The surface covered by the binder ran across several β-strands, their neighbouring loops and one side of a helix, mixing greasy and aromatic side chains with charged ones. It belonged to a DUF3024 domain-containing protein from Bacillales, and the sequence used may represent just one domain.

Target sequence: MRVSVRLRHEIVGNQLTLAEERPTAKRNEWDRVDIVQFRLESQKWKVYAKIEDNKWSFVEVISPSEDFEQQLEWVEMDQEGLFWKS

The starting design was an 87-residue minibinder: FARRKSFLSEEEILEEIEEYLEEIREFIERLRAGDPDITPQQAKAVYYFLKWALDQLKEESKDKKALEEAQKVRDEFKEALEEFLAQ

The two are predicted to dock like this:
Amino acid sequence: MRVSVRLRHEIVGNQLTLAEERPTAKRNEWDRVDIVQFRLESQKWKVYAKIEDNKWSFVEVISPSEDFEQQLEWVEMDQEGLFWKS
Amino acid sequence: FARRKSFLSEEEILEEIEEYLEEIREFIERLRAGDPDITPQQAKAVYYFLKWALDQLKEESKDKKALEEAQKVRDEFKEALEEFLAQ
């Protein structure tokens, strides 16, 4: 499988969204695939994923934390397959 | 980057890296300008994400020049971040 991705980050208010852009089946077109959204609430990062209906859902297994590096490690491990969909 | 299963040429990989680095350079300029829409926590999070992304890219690229350029951008980010946080 030929996979080429472009990494994007966006900050909107209290939200940091990480996304990938992937080539479509059509030539010269790229789709954006949102991977994870971190929301800074009360000085803690809550982790959200797109699970259903193109909506961000809070990932309950990942406790809110001030430690962003810890939250990113959880997303990288992706034990439940919520972020890195292939 | 971590989930790629790619047959990309070295040139295509370098192009992806440079596009991401340009995004980061733009964020650095916002930090240095004191952009009021950026909080200290957000700036730190973007920096950690950059470090993580570069660690993934090291596994992909054997282009010494591209890796050196990416590390320079990371170092520039750290400097800008320190200046931003000192304000």
């Amino acid at each position: 499988m030929r996979v080429s991705v472009r990494l994007r980050h966006e900050i909107v208010g209290n939200q940091l969204t990480l996304a990938e852009e992937r080539p479509t089946a059509k030539r010269n077109e790229w789709d954006r695939v949102d991977i994870v959204q971190f929301r800074l609430e009360s000085q803690k990062w809550k982790v959200y994923a797109k699970i259903e209906d193109n909506k961000w859902s809070f990932v309950e297994v990942i406790s809110p934390s001030e430690d962003f590096e810890q939250q990113l490690e959880w997303v990288e491990m992706d034990q439940e397959g919520l972020f890195w969909k292939s | 980057f971590a989930r790629r299963k790619s047959f990309l040429s070295e040139e295509e990989i370098l192009e992806e890296i440079e596009e991401y680095l340009e995004e980061i350079r733009e964020f650095i300029e916002r930090l240095r300008a004191g952009d009021p829409d950026i909080t200290p926590q957000q700036a730190k999070a973007v920096y950690y994400f950059l470090k993580w992304a570069l660690d993934q890219l090291k596994e992909e690229s054997k282009d010494k020049k591209a890796l050196e350029e990416a590390q320079k951008v990371r170092d520039e980010f750290k400097e800008a971040l320190e200046e931003f946080l000192a304000q």

Every structure and binding effect described here was computed, and none was measured. Each mutant was made from the best design so far, called the baseline, and compared with it. The starting design had no reliable modelled position on the target, so its contacts were unknown.

## Mutant 1: A45S

A45S added a hydroxyl to a small side chain in the binder's second helix. Predicted binding to the target was lower. The mutant had no dependable placement either, leaving no contacts to explain the drop.

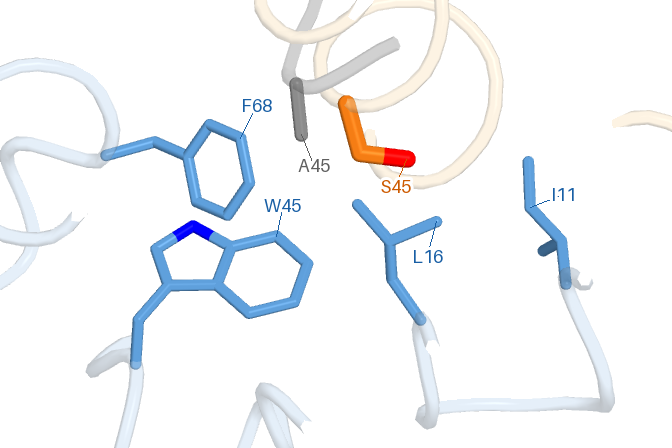
A45S near target I11, L16, W45 and F68, with the old side chain in gray, the new one in orange and target residues in blue. Here and below, any dashes link polar atoms that lie close in one sampled model; the text counts only contacts that most of the models share.

## Mutant 2: E23N

In the binder's first helix, E23N traded a negative charge for a shorter, neutral amide. The computed effect was affinity-preserving. How the binder sat on the target remained uncertain, and the starting design stayed the baseline.

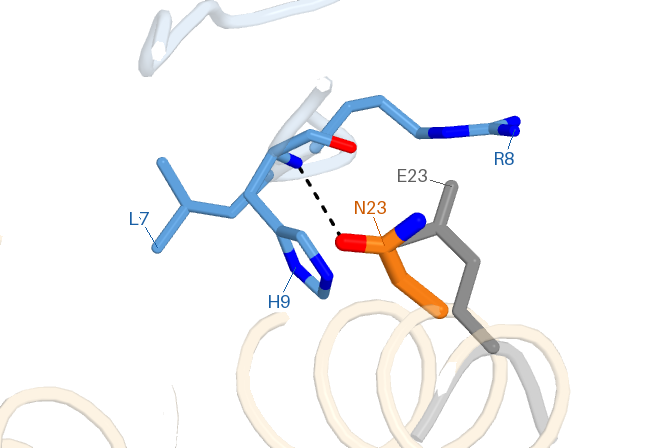
E23N with target L7, R8 and H9.

## Mutant 3: Y48K

Y48K replaced an aromatic ring in the second helix with a flexible, positive side chain. This form was predicted to grip the target about as tightly. Without a trustworthy pose, that said little about which chemistry the position preferred.

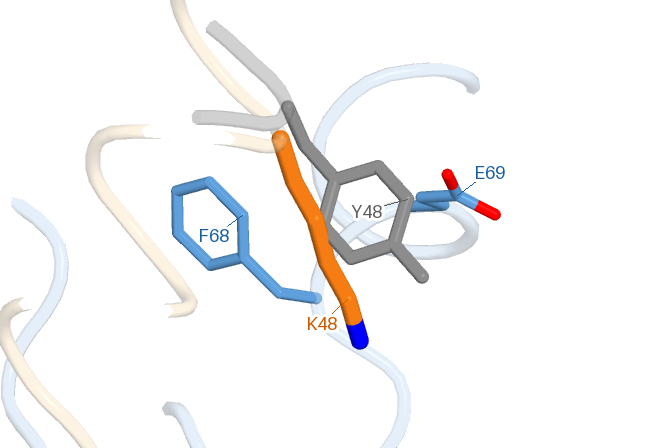
Y48K beside target F68 and E69.

## Mutant 4: S6T

S6T added a methyl group in the loop at the binder's N-terminus, keeping the hydroxyl. Modelled binding held steady, and the binder still lacked a clear docking position.

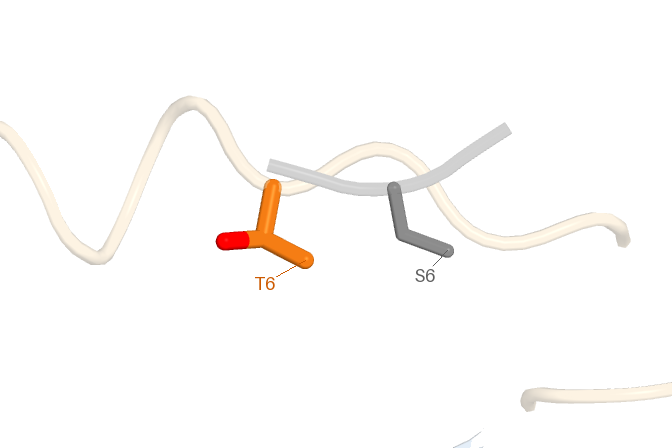
S6T, with the old binder overlaid on the new pose and no target residue near enough to draw.

## Mutant 5: E19D

E19D shortened an acidic side chain in the first helix by one carbon. Predicted affinity was essentially preserved. The charge was the same, and the placement was still unresolved.

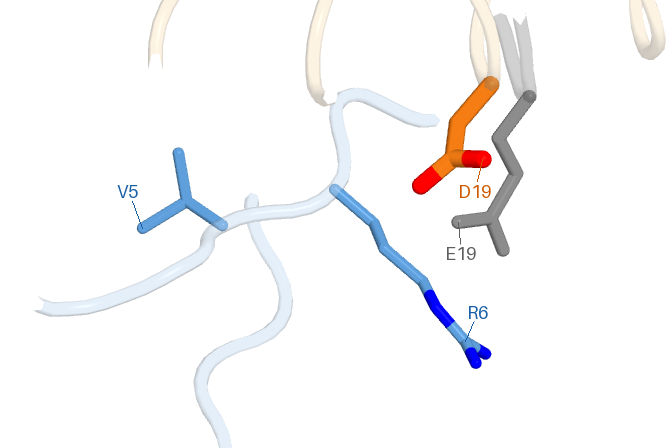
E19D near target V5 and R6.

## Mutant 6: A45W

A45W swapped the second helix's small alanine for the largest side chain. This form was expected to hold the target less tightly. Both a polar and a bulky replacement had now fared worse, suggesting a preference for something small and nonpolar, though no reliable pose backed that up.

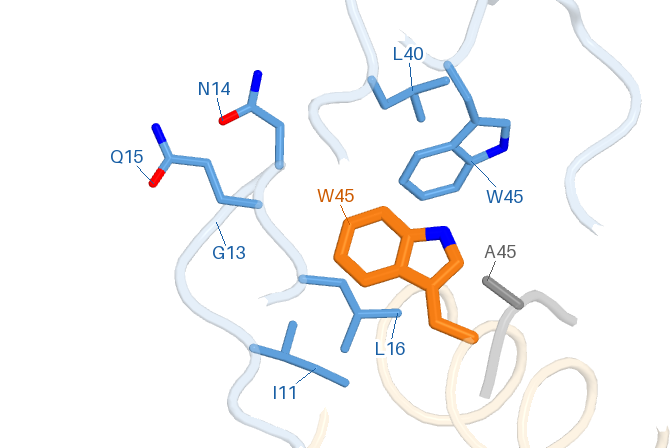
A45W among target residues including I11, L16, L40 and W45.

## Mutant 7: F49M

F49M exchanged a rigid ring in the second helix for a flexible but still hydrophobic chain. Computed binding stayed about level. The complex remained too uncertain to compare how the two packed.

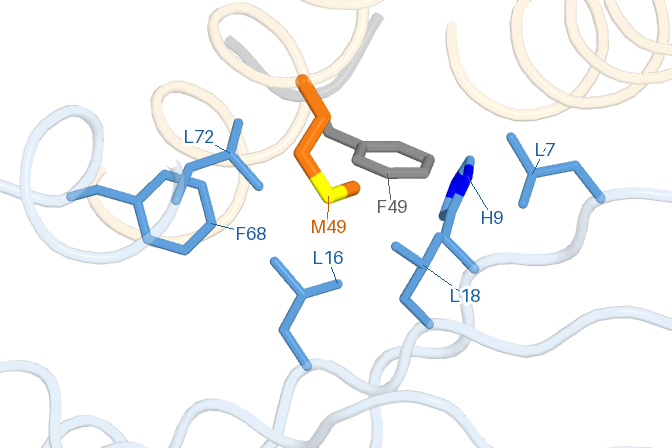
F49M with target L7, H9, L16, L18, F68 and L72.

## Mutant 8: K5F

K5F put an aromatic ring in place of a positive charge in the N-terminal loop. The prediction classed it as affinity-preserving. The added greasy surface did not settle the binder onto the target.

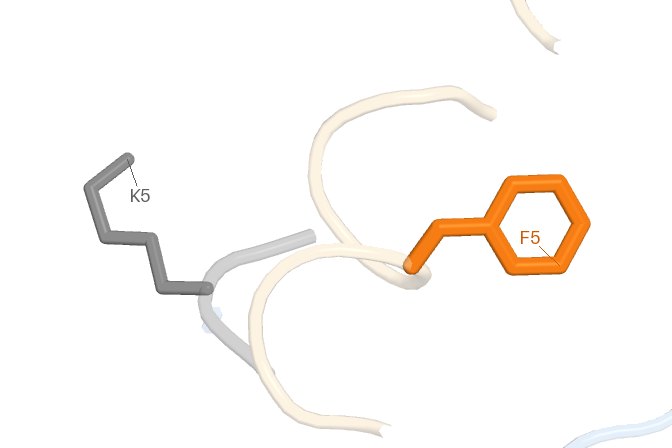
K5F, with the old binder superimposed on the new pose and no target residue within drawing range.

## Mutant 9: K5S

K5S cut the same lysine down to a small polar residue. The modelled grip was about as tight as the baseline's, and the placement was again doubtful.

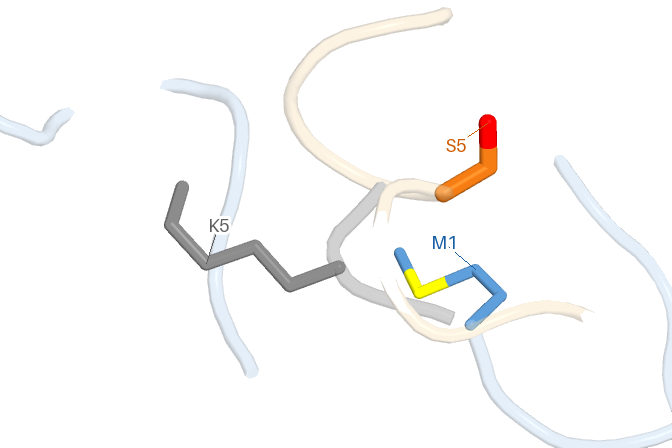
K5S near target M1, with the old binder overlaid on the new pose.

## Mutant 10: K5I

K5I placed a branched hydrophobic side chain there. Predicted binding was steady, with no convincing pose. Three quite different replacements had made little difference, so this side chain probably mattered little in the starting design.

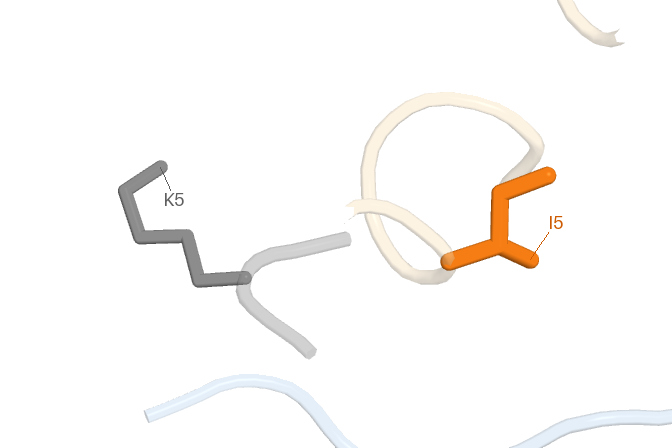
K5I, with the old binder laid over the new pose and no target residue close enough to show.

## Mutant 11: F1A

F1A removed the ring from the binder's first residue. Computed affinity was roughly unchanged. The alanine made no consistent contact with the target, as might be expected of a loose chain end.

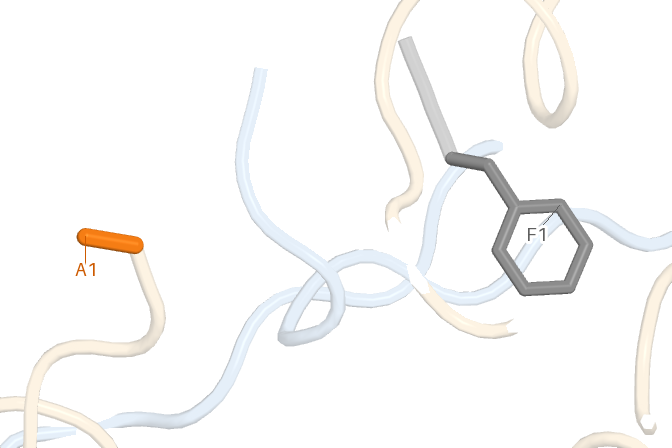
F1A, with the old binder aligned to the new pose and no target residue near enough to include.

## Mutant 12: V46Y

V46Y replaced a short, branched residue in the second helix, whose contacts were unknown, with a long aromatic one. This form was predicted to grip the target far more tightly, and it became the baseline.

The binder now had a defined pose. Y46 rested against target I11 and L16 and hydrogen-bonded to the backbone of target G13. Tyrosine probably suited this spot because its ring could cover hydrophobic strand residues while its hydroxyl reached the adjoining loop. Valine has neither the reach nor the polar tip.

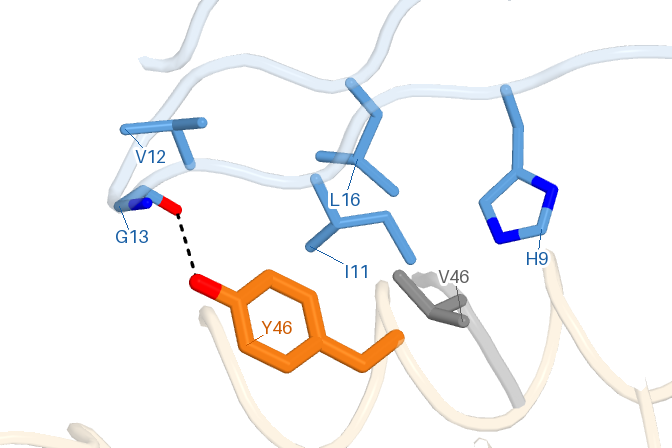
V46Y with target H9, I11, V12, G13 and L16.

## Mutant 13: L8F

In the V46Y baseline, binder L8 lay in the N-terminal loop against target R6. For L8F, predicted binding was lower.

The phenylalanine found no stable partner. Binder R3 and R4 also lost their packing against target L7 and S86, and binder S6 lost its backbone hydrogen bond to target V5. The larger, stiffer ring may have fitted poorly and shifted the surrounding loop. Leucine stayed.

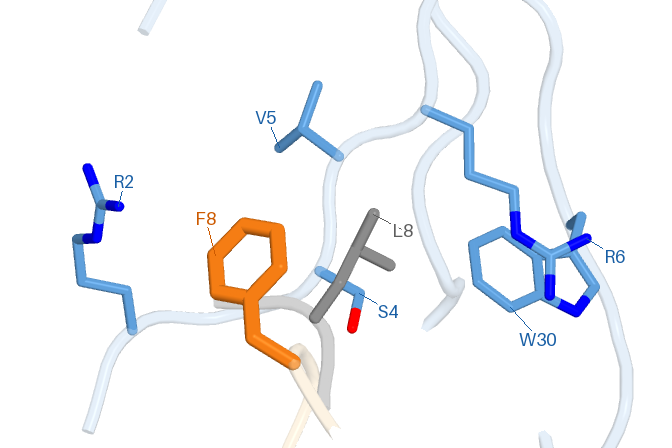
L8F near target R2, S4, V5, R6 and W30.

## Mutant 14: F7L

Next door, binder F7 packed against target R2 and V3, and formed a backbone hydrogen bond with target S4. F7L came out as affinity-lowering in the prediction.

Leucine still touched R2 and V3, but the bond to S4 disappeared, along with the one between binder S6 and target V5. The ring may have helped hold the loop in line with the target's backbone, a reminder that side chains can influence bonds they do not make themselves.

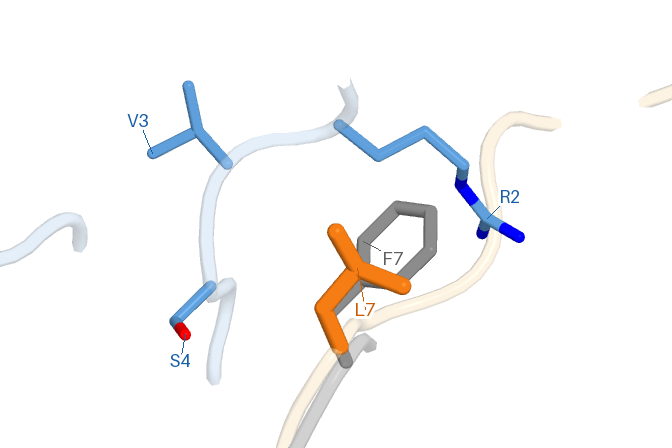
F7L alongside target R2, V3 and S4.

## Mutant 15: L50K

Binder L50, in the second helix, sat against target H9 and I11. The L50K form was predicted to grip the target far less tightly.

Lysine kept contact with I11 and hydrogen-bonded to H9. New contacts appeared elsewhere, including a salt bridge from binder E16 to target R6, while binder R3, R4 and S6 lost their holds on target L7, S86 and V5. A likely cost was placing a charge against hydrophobic surface, where it would have to shed water. The new polar contacts apparently could not make up for it.

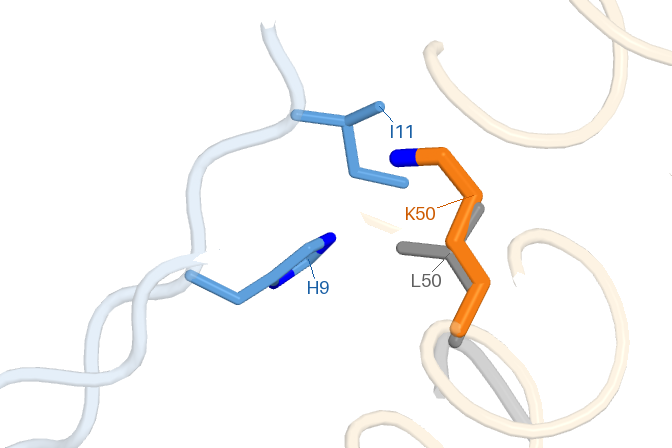
L50K against target H9 and I11.

## Mutant 16: F49Y

Binder F49 nestled among target H9, I11, L16, L18, F38 and F68, and F49Y added a hydroxyl to its ring. Modelled binding was higher, making V46Y/F49Y the baseline.

Y49 kept H9, L16, L18 and F68, left I11 and F38, and picked up target L7. Nearby, binder Y46 gave up L16 but gained packing on target W45 and a hydrogen bond to the backbone of target Q15. Binder Y48 reached target L72, while binder R3 and W52 lost target L7 and L18, respectively. Y49 showed no hydrogen bond to the target, so the benefit may have come from a reseating of the helix.

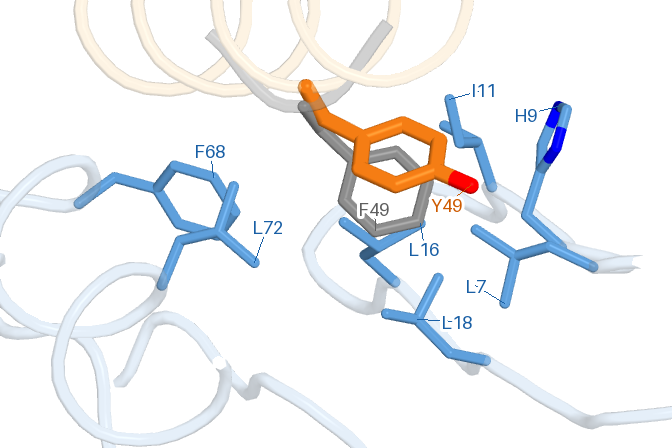
F49Y surrounded by target L7, H9, I11, L16, L18, F68 and L72.

## Mutant 17: W52Y

Further along the second helix, binder W52 packed against target L7, L72 and E76 and hydrogen-bonded to E76. W52Y was computed to be strongly affinity-lowering.

Tyrosine retained the hydrogen bond but none of the packing, and the backbone bond from binder S6 to target V5 was lost too. Binder E19 gained a salt bridge to target R8, and binder L50 touched target H9, without rescuing the result. Tryptophan's broad double ring, spanning the target's strand and helix, was probably what the position needed.

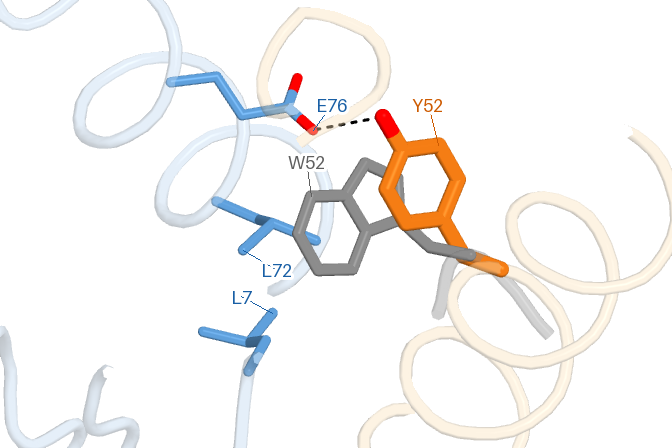
W52Y facing target L7, L72 and E76.

## Mutant 18: R4F

Binder R4, in the N-terminal loop, had no persistent target contact in this baseline. The R4F form was expected to grip about as tightly and was not carried forward.

F4 packed against target L7, E20 and W84. Binder E12 gained a hydrogen bond to target S4, and binder E16 a salt bridge to target R6. However, binder F7 let go of target V3 and S4 and took over the backbone bond to V5 from binder S6. The loop seems to have traded one arrangement for another of similar value.

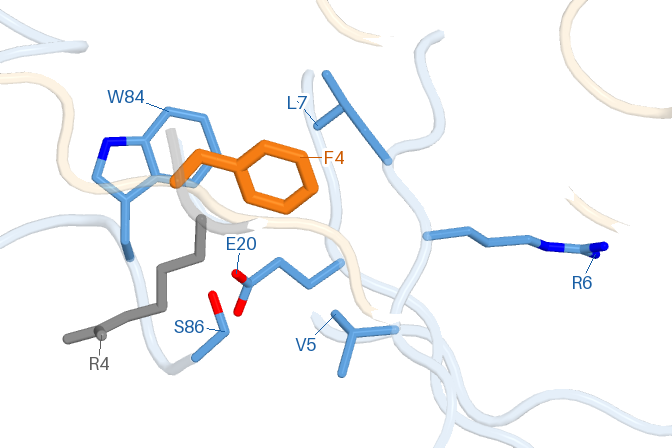
R4F with target V5, R6, L7, E20, W84 and S86.

## What this target wants

The best design was V46Y/F49Y, with a confidently modelled interface and far better predicted binding than the start.

Final sequence: FARRKSFLSEEEILEEIEEYLEEIREFIERLRAGDPDITPQQAKAYYYYLKWALDQLKEESKDKKALEEAQKVRDEFKEALEEFLAQ

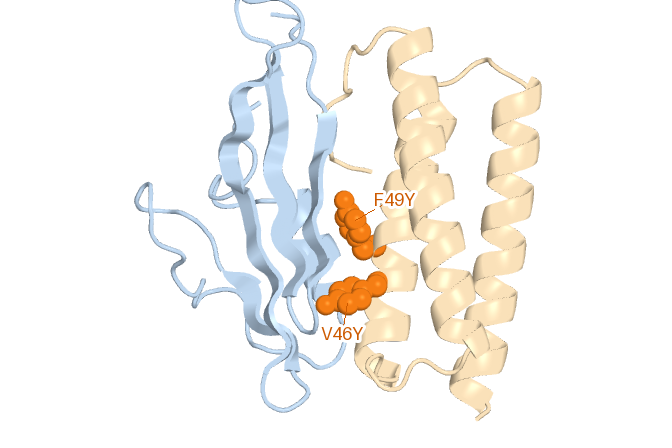
The final complex, with the target in pale blue, the binder in pale orange and the mutated side chains as orange spheres.

The predictions favored an aromatic face on the binder's second helix: tyrosine at 46 to cover target I11 and W45 and reach backbone groups, tyrosine at 49 among the target's leucines and F68, and tryptophan at 52 to span target L7 and L72. Between them, position 50 did better with leucine than with lysine. Binder A45 ended up against target W45 and F68, consistent with keeping it small and nonpolar, although its replacements were tested before the pose was clear.

Around that core, the models favored retaining binder F7 and L8, in a loop that paired with the target's backbone. Binder E16 formed a salt bridge with target R8, Y20 and E23 hydrogen-bonded to target H9, Q41 and Q42 met the target's loops, and Y48 lay along its helix. None of these last six was varied in a well-defined pose, so their importance remained open.

The predictions argued against a charge at 50, a smaller ring at 52, and exchanging ring and branched side chains at 7 or 8. Extra contacts alone were a poor guide, since they also appeared in mutants whose predicted binding stayed level or fell sharply.